# Substitutions in a nanobody designed against an AbiEii/AbiGii family protein

The target was a nucleotidyl transferase of the AbiEii/AbiGii toxin family from Schleiferilactobacillus harbinensis.

Target sequence: MQFRTFPQEQIIADKAVTLLQREEANTRAKDSYDLYALTTMEQKDWDWPSLRTAFAKTARKKGLPLPTLTELSDVLVRLKNSNALQSNWVRYQKEHEFARGIDYETVMGTIGDLLQRLINIGN

Starting nanobody, numbered sequentially along the chain: QVQLVESGGGSVQAGGSLRLSCAASGNILSFNAVGWFRQGPGKEREGVASIRIIIQSTYYTDSVKGRFTISQDNAKNTIYLQMNSLKPEDTAMYFCAGLSPYSTDVSSVDSYEYWGRGTQVTVSS

Co-folded model of the target and the binder:
């Protein structure tokens, strides 16, 4: 079955920028799961240059300055430690069987690895 | 190139505590993760605890959960392992290691590329 014909790199870029823009107050558990699931399908070799280009272009278009590693760390630590997002994740797991084996720390760790790789290549 | 130097090892009686330090010569933010590993006499090196540097999420092997705490101090460029309620089974050479920049597997010894020389921890009964 085919969904939309968006390149997968652009889909990942869109979700990554959205997560960074929404931060603690507005990040939805579904968006976190989608980003986790897309990146854990890493039996594919992602085209990292294309993904980084899509991420940078999407961030620019939406007015999100690319963070430094320190800024990224600050954002991700806040998201990981957010009681609201942890509670949203637990509720998401209750509602969706496919998420029940994946704790919040694992989801956030995977997202952190992705975002660091989008920003930190060659650094 | 980044070097990792462990310190804080020593001898304690069972039930005691030690804090290990892993000082990085370069910017610790350049690692995806740093882990503590240990090797007892005649045993293979095994993971103890690791931390993803940017998000500061932590991982522990089952035998140390609730007793050991890994933490990071970016200002001091250092990773700590607080070891409480020590048991004789915790006796080992403890190593600090940095994850390969292209790996996401924080638990696998083979994923770690940068290794310190180790610090000895001895727990007597």
């Amino acid at each position: 079955m085919q969904f939309r014909t968006f390149p997968q790199e652009q889909i990942i870029a869109d979700k990554a920028v959205t997560l960074l823009q929404r931060e603690e107050a507005n990040t939805r558990a579904k968006d976190s799961y989608d980003l986790y699931a897309l990146t854990t399908m890493e039996q594919k070799d992602w085209d990292w240059p294309s993904l980084r280009t899509a991420f940078a272009k999407t961030a620019r278009k939406k007015g999100l300055p690319l963070p430094t590693l320190t800024e990224l760390s600050d954002v991700l630590v806040r998201l990981k430690n957010s009681n609201a997002l942890q509670s949203n994740w637990v509720r998401y797991q209750k509602e969706h069987e496919f998420a029940r084996g994946i704790d919040y720390e694992t989801v956030m760790g995977t997202i952190g690895d992705l975002l660091q790789r989008l920003i930190n290549i060659g650094n | 190139q980044v070097q990792l130097v462990e310190s804080g090892g020593g001898s304690v009686q069972a039930g005691g505590s030690l804090r290990l330090s892993c000082a990085a010569s370069g910017n610790i933010l350049s690692f995806n993760a740093v882990g503590w590993f240990r090797q007892g006499p005649g045993k293979e090196r095994e993971g103890v605890a690791s931390i993803r540097i940017i998000i500061q999420s932590t991982y522990y092997t089952d035998s140390v959960k609730g007793r050991f705490t890994i933490s990071q101090d970016n200002a001091k460029n250092t990773i700590y392992l607080q070891m409480n309620s020590l048991k004789p089974e915790d006796t080992a050479m403890y190593f600090c290691a940095g994850l390969s920049p292209y790996s996401t597997d924080v638990s696998s010894v083979d994923s770690y590329e940068y290794w310190g020389r180790g610090t000895q921890v001895t727990v007597s009964s």

All structures and effects described here were computational predictions rather than measurements.

## I55V

Ile55, in the binder's CDR2, lay against target Leu76, Lys80 and Met108 and was shortened to valine. The takeaway was that predicted binding improved, and I55V became the working design. Val55 kept the same partners, while binder Ser57 and Thr58 reached target Glu105 and the Leu29 backbone hydrogen-bonded to target Gln116. The smaller side chain may have let the loop settle closer.

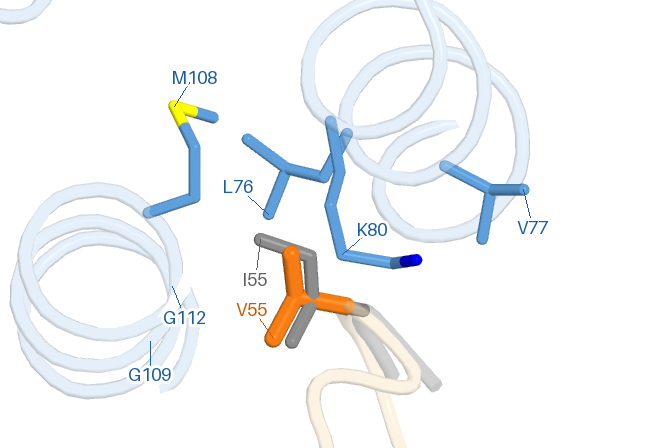
I55V is shown near target Leu76, Lys80 and Met108, with the old side chain gray, the new one orange and target residues blue. Only one of the repeated predictions is pictured each time, with dashes for its possible hydrogen bonds; the text follows the consensus of the predictions, so the two can differ.

## N32S and I54R

CDR1 Asn32, which hydrogen-bonded to target Gln116, became serine. CDR2 Ile54, which contacted target Leu69, Leu72, Ser73 and Gln116, became arginine. Relative to the working design, the pair was predicted to disfavor complex formation strongly. No reliable binding arrangement emerged. A charge beside two leucines was a plausible cause, although neither substitution was tested alone.

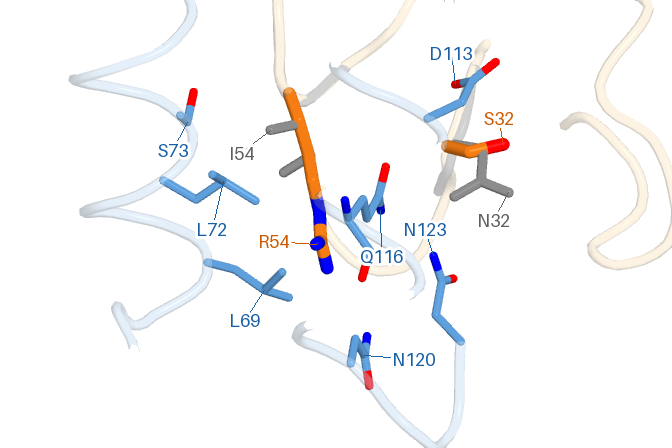
I54R and N32S are overlaid on the earlier design's pose, near target Leu69, Leu72, Ser73 and Gln116.

## I53F and S57D

In CDR2, Ile53 only grazed target Ser73 and became phenylalanine, while Ser57 rested on target Glu105 and became aspartate. The prediction was a large regression from the working design, with the binder's placement uncertain. Repulsion between Asp57 and Glu105, the bulk of Phe53, or both could have been responsible.

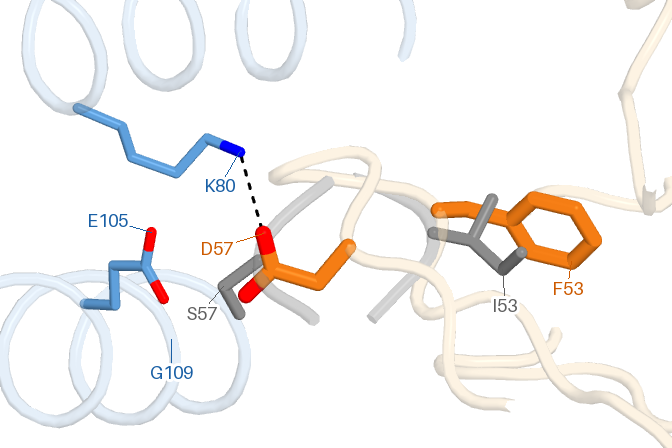
S57D and I53F are shown with target Lys80, Glu105 and Gly109.

## F31P

CDR1 Phe31, whose backbone hydrogen-bonded to target Gln116, was replaced with proline. This mutant was expected to bind far less avidly than the working design, and its complex could not be modelled with confidence. Proline lacks an amide hydrogen and restricts the backbone, so it may have distorted the loop that presented this bond.

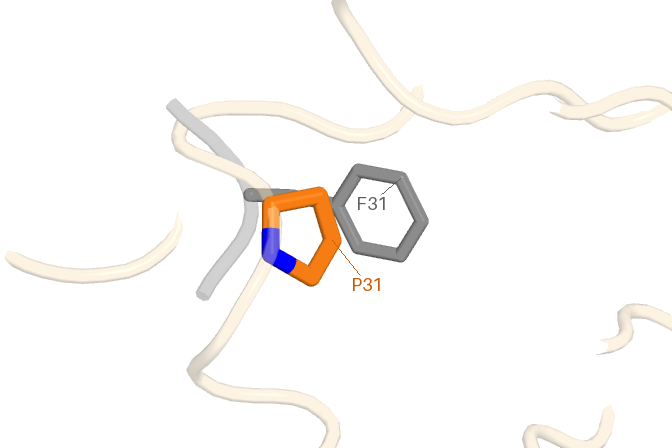
F31P is shown with no target residue close enough to be drawn.

## S57N and Y102F

Ser57, against target Glu105, became asparagine, and CDR3 Tyr102, which had no consistent target partner, became phenylalanine. The pair was predicted to stabilize binding and was carried forward.

Asn57 hydrogen-bonded to target Lys80 and the Glu105 backbone, and Phe102 lay against target Arg117. The backbones of binder Val55 and Gln56 also bonded to Lys80, although Thr58 lost its bond to Glu105. The longer amide may have linked the two target segments while the less polar ring suited the arginine's hydrocarbon portion, but their contributions were not separated.

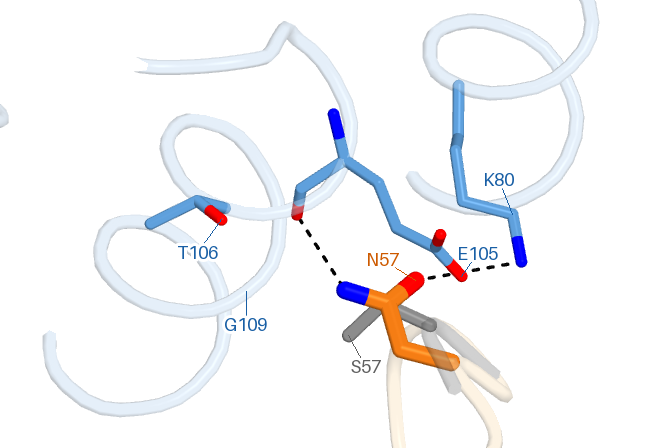
S57N is shown with target Lys80, Glu105, Thr106 and Gly109.

## N57F and F102W

Asn57, bonded to target Lys80 and Glu105, became phenylalanine, and Phe102, on target Arg117, became tryptophan. With both in place, the binder was predicted to underperform the working design by a wide margin. Phe57 touched target Lys80, Glu105 and Met108 without hydrogen bonds, while Trp102 stayed on Arg117. The lost bonds offered the simplest explanation, though a cost from the larger tryptophan was not excluded.

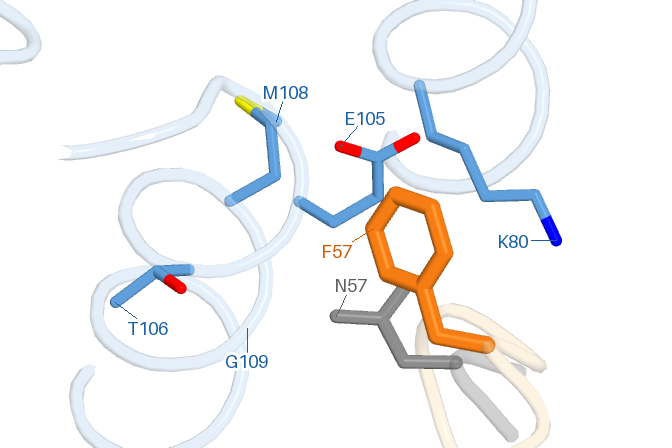
N57F is shown with target Lys80, Glu105 and Met108.

## V55H and F102Y

Val55, which touched target Leu76 and bonded to Lys80 through its backbone, became histidine. Phe102, on target Arg117, reverted to tyrosine. Predicted binding held roughly steady, and the pair was not adopted.

His55 kept valine's contacts and added hydrogen bonds to target Asp113 and the Gly109 backbone. However, Tyr102 left Arg117, and binder Leu29 and Phe31 lost their bonds to target Gln116. The gains and losses may have cancelled.

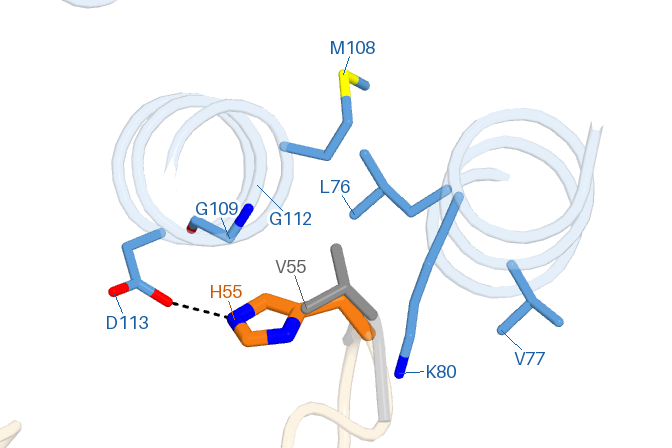
V55H is shown with target Leu76, Lys80, Gly109 and Asp113.

## P101I

CDR3 Pro101, in marginal contact with target Arg117, became isoleucine. Relative to the working design, the substitution was predicted to favor complex formation, and it was retained. Ile101 nestled against target Gln116, Arg117 and Asn120, and binder Asn32 gained a hydrogen bond to target Asp113. The branched side chain probably covered helix surface that proline could not reach.

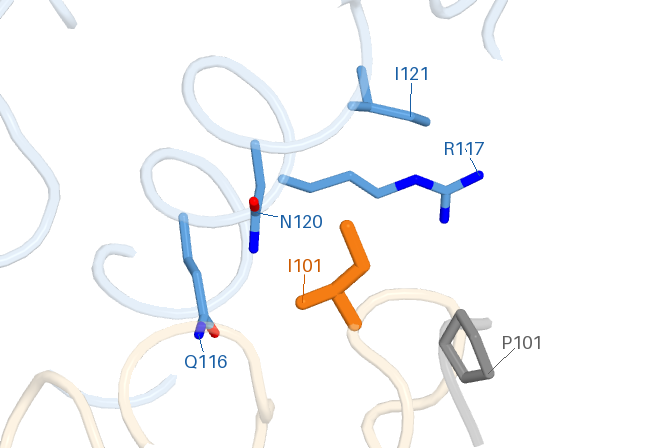
P101I is shown with target Gln116, Arg117, Asn120 and Ile121.

## N32H

Asn32, now hydrogen-bonded to target Asp113, became histidine. The computed result was a steep decline from the working design. His32 kept that bond and pressed against Asp113, but binder Ile101 lost target Gln116 and Asn120, and binder Thr104 lost Asp113. The larger ring may have displaced CDR3.

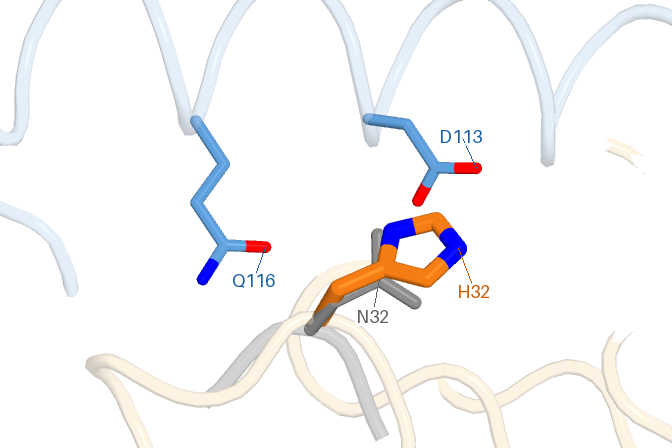
N32H is shown with target Asp113 and Gln116.

## I53A

Ile53, which only brushed target Ser73, was trimmed to alanine. The mutant was expected to bind about as well as the working design and was not kept. Ala53 remained peripheral. Binder Leu29 and Asn74 gained contacts with Ser73, while Thr104 lost target Asp113. The isoleucine side chain apparently contributed little to the interface.

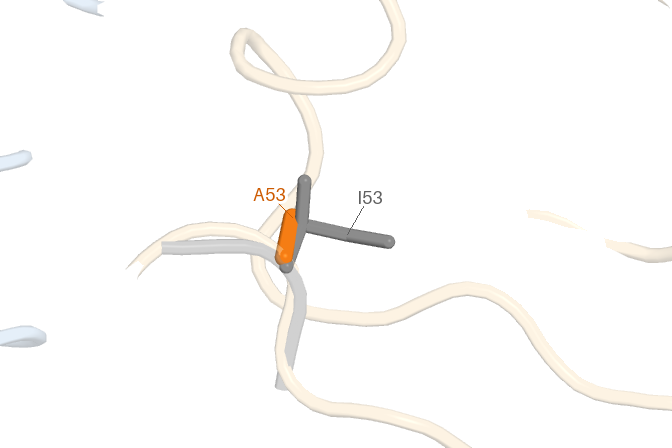
I53A is shown with no target residue near enough to be drawn.

## V55I and Q56F

Val55, on target Leu76, reverted to isoleucine, and Gln56, on target Val77, became phenylalanine. Both old residues had bonded to target Lys80 through their backbones. The predicted verdict was that the pair destabilized binding. Ile55 regained packing with target Lys80 and Met108, and binder Ile54 touched more of the target, but Phe56 lacked the bond to Lys80. The extra hydrophobic contact seemingly did not compensate.

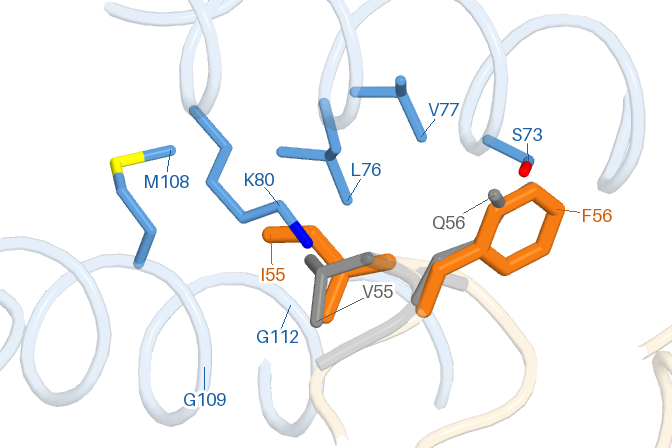
V55I and Q56F are shown with target Leu76, Val77, Lys80 and Met108.

## Q56F

Gln56, with its contacts to target Val77 and Lys80, was changed to phenylalanine alone. With Q56F in place, the binder was predicted to underperform the working design. The ring stayed on Val77, but the backbone bond to Lys80 again disappeared, perhaps because the loop shifted to accommodate it. This substitution could therefore have accounted for the preceding decline.

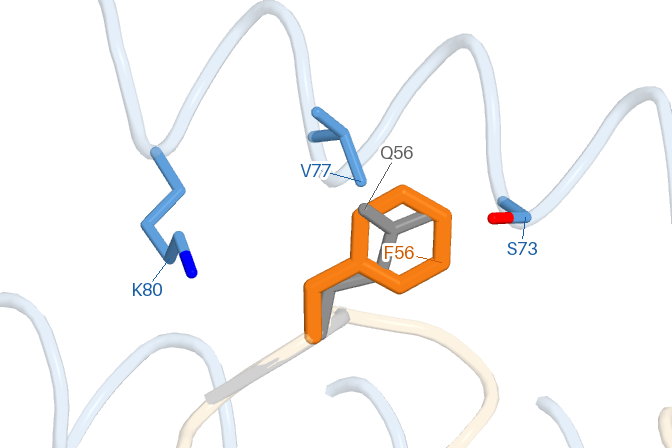
Q56F is shown with target Ser73, Val77 and Lys80.

## S103G

CDR3 Ser103, which made no persistent contact with the target, became glycine. The upshot was little change in predicted binding, and serine was kept. The Gly103 and Ile101 backbones bonded to target Arg117 and binder Phe102 reached target Trp48, while Thr104 left target Asp113. That loss, or the cost of ordering a more flexible loop, may have offset the new contacts.

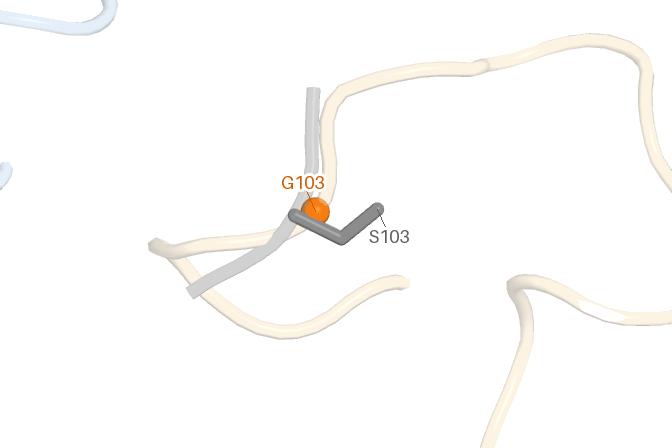
S103G is shown with no target residue within drawing range.

## T104V

CDR3 Thr104, which rested on target Asp113, became valine, exchanging a hydroxyl for a methyl group. Compared with the working design, T104V was predicted to disfavor complex formation. Val104 had no stable target partner, and binder Gln56 lost its bond to target Lys80. A wholly nonpolar side chain probably suited the aspartate less well, though the distant loss was unexplained.

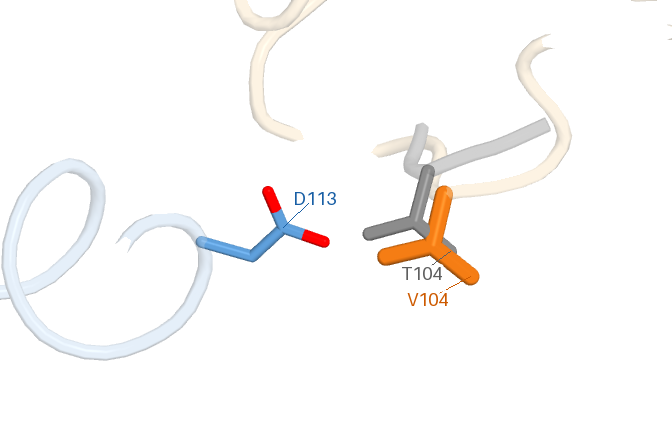
T104V is shown with target Asp113.

## T104L

The same threonine beside target Asp113 was replaced with leucine. The modelled outcome was a large regression from the working design. Leu104 only skimmed target Arg117, and binder Phe102 lost its contact with that residue. Added bulk may have compounded the loss of polarity by disturbing CDR3.

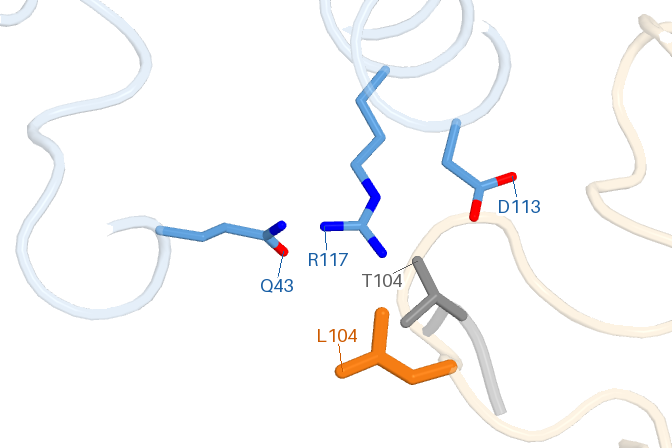
T104L is shown with target Gln43, Asp113 and Arg117.

## L29N

CDR1 Leu29, which lay against target Leu69 and Thr70 and bonded to Gln116 through its backbone, became asparagine. The mutant was expected to bind much more weakly than the working design. No dependable complex was obtained. A polar amide was probably a poor substitute for the hydrophobic contact with Leu69.

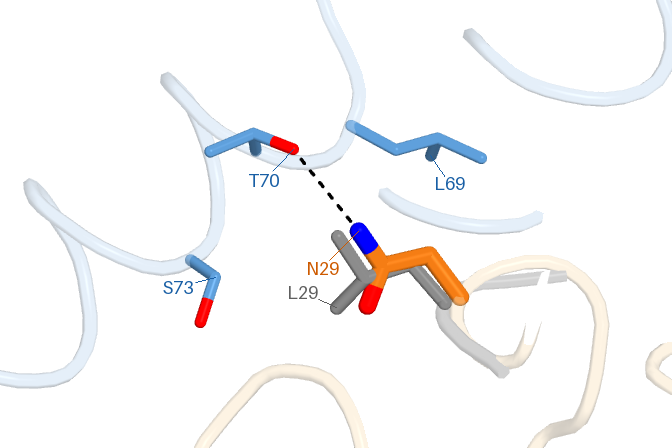
L29N is shown with target Leu69, Thr70 and Ser73.

## I101W

Ile101, against target Gln116, Arg117 and Asn120, became tryptophan. The substitution was predicted to be strongly destabilizing for binding relative to the working design. The binder could not be placed reliably, suggesting that the rigid indole was too large for a site that accommodated isoleucine.

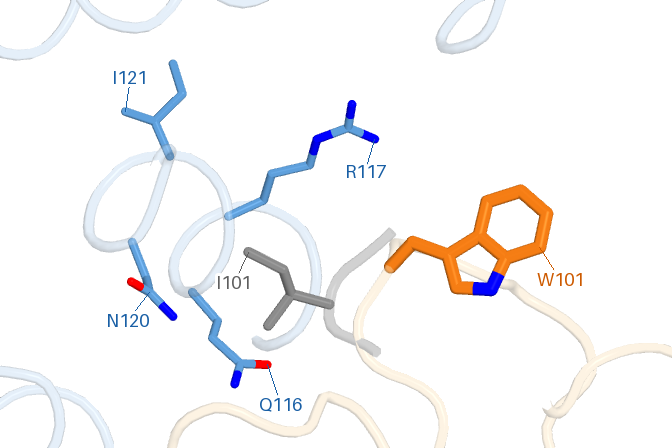
I101W is shown with target Gln116, Arg117, Asn120 and Ile121.

## The resulting design

The best design carried I55V, S57N, P101I and Y102F. It was predicted to bind far better than the starting nanobody, with a confidently modelled interface.

Final sequence: QVQLVESGGGSVQAGGSLRLSCAASGNILSFNAVGWFRQGPGKEREGVASIRIIVQNTYYTDSVKGRFTISQDNAKNTIYLQMNSLKPEDTAMYFCAGLSIFSTDVSSVDSYEYWGRGTQVTVSS

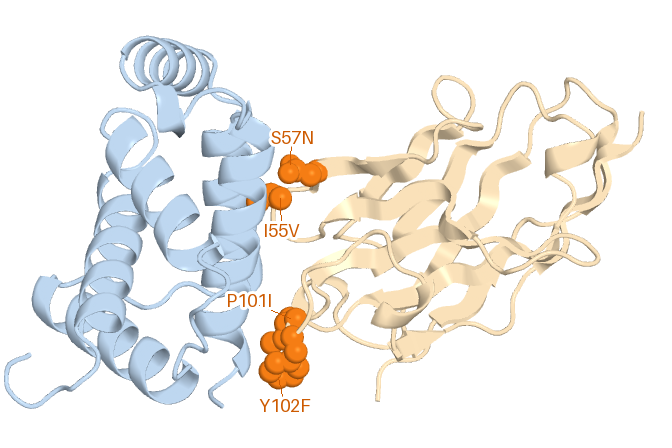
The whole final complex is shown with the target pale blue, the binder pale orange and the side chains that differ from the start as orange spheres.

## What the predictions favored

On this helical target surface, the predictions favored moderately sized aliphatic side chains on the binder: Leu29 against target Leu69 and Thr70, Ile54 against Leu72 and Ser73, Val55 against Leu76, and Ile101 across Gln116, Arg117 and Asn120. Phenylalanine at binder position 102 added contact with Arg117, although positions 54, 57 and 102 were only ever changed alongside others.

Near the target's Lys80, Glu105 and Asp113, the predictions favored polar binder residues. Asn57 linked Lys80 to Glu105, Gln56 preserved a backbone bond to Lys80, and Asn32 and Thr104 met Asp113. Binder Arg52 formed a salt bridge with that aspartate but was never varied. Binder positions 53 and 103 tolerated smaller residues without benefit.

The predictions argued against proline at binder position 31, asparagine at 29, nonpolar replacements at 104, and aromatic rings at 32, 56 and 101. Paired substitutions also cast doubt on arginine at 54 and on aspartate or phenylalanine at 57. Additional contacts alone did not ensure better predicted binding, and the favored side chains were those that fitted while preserving the hydrogen bonds to target Lys80 and Gln116.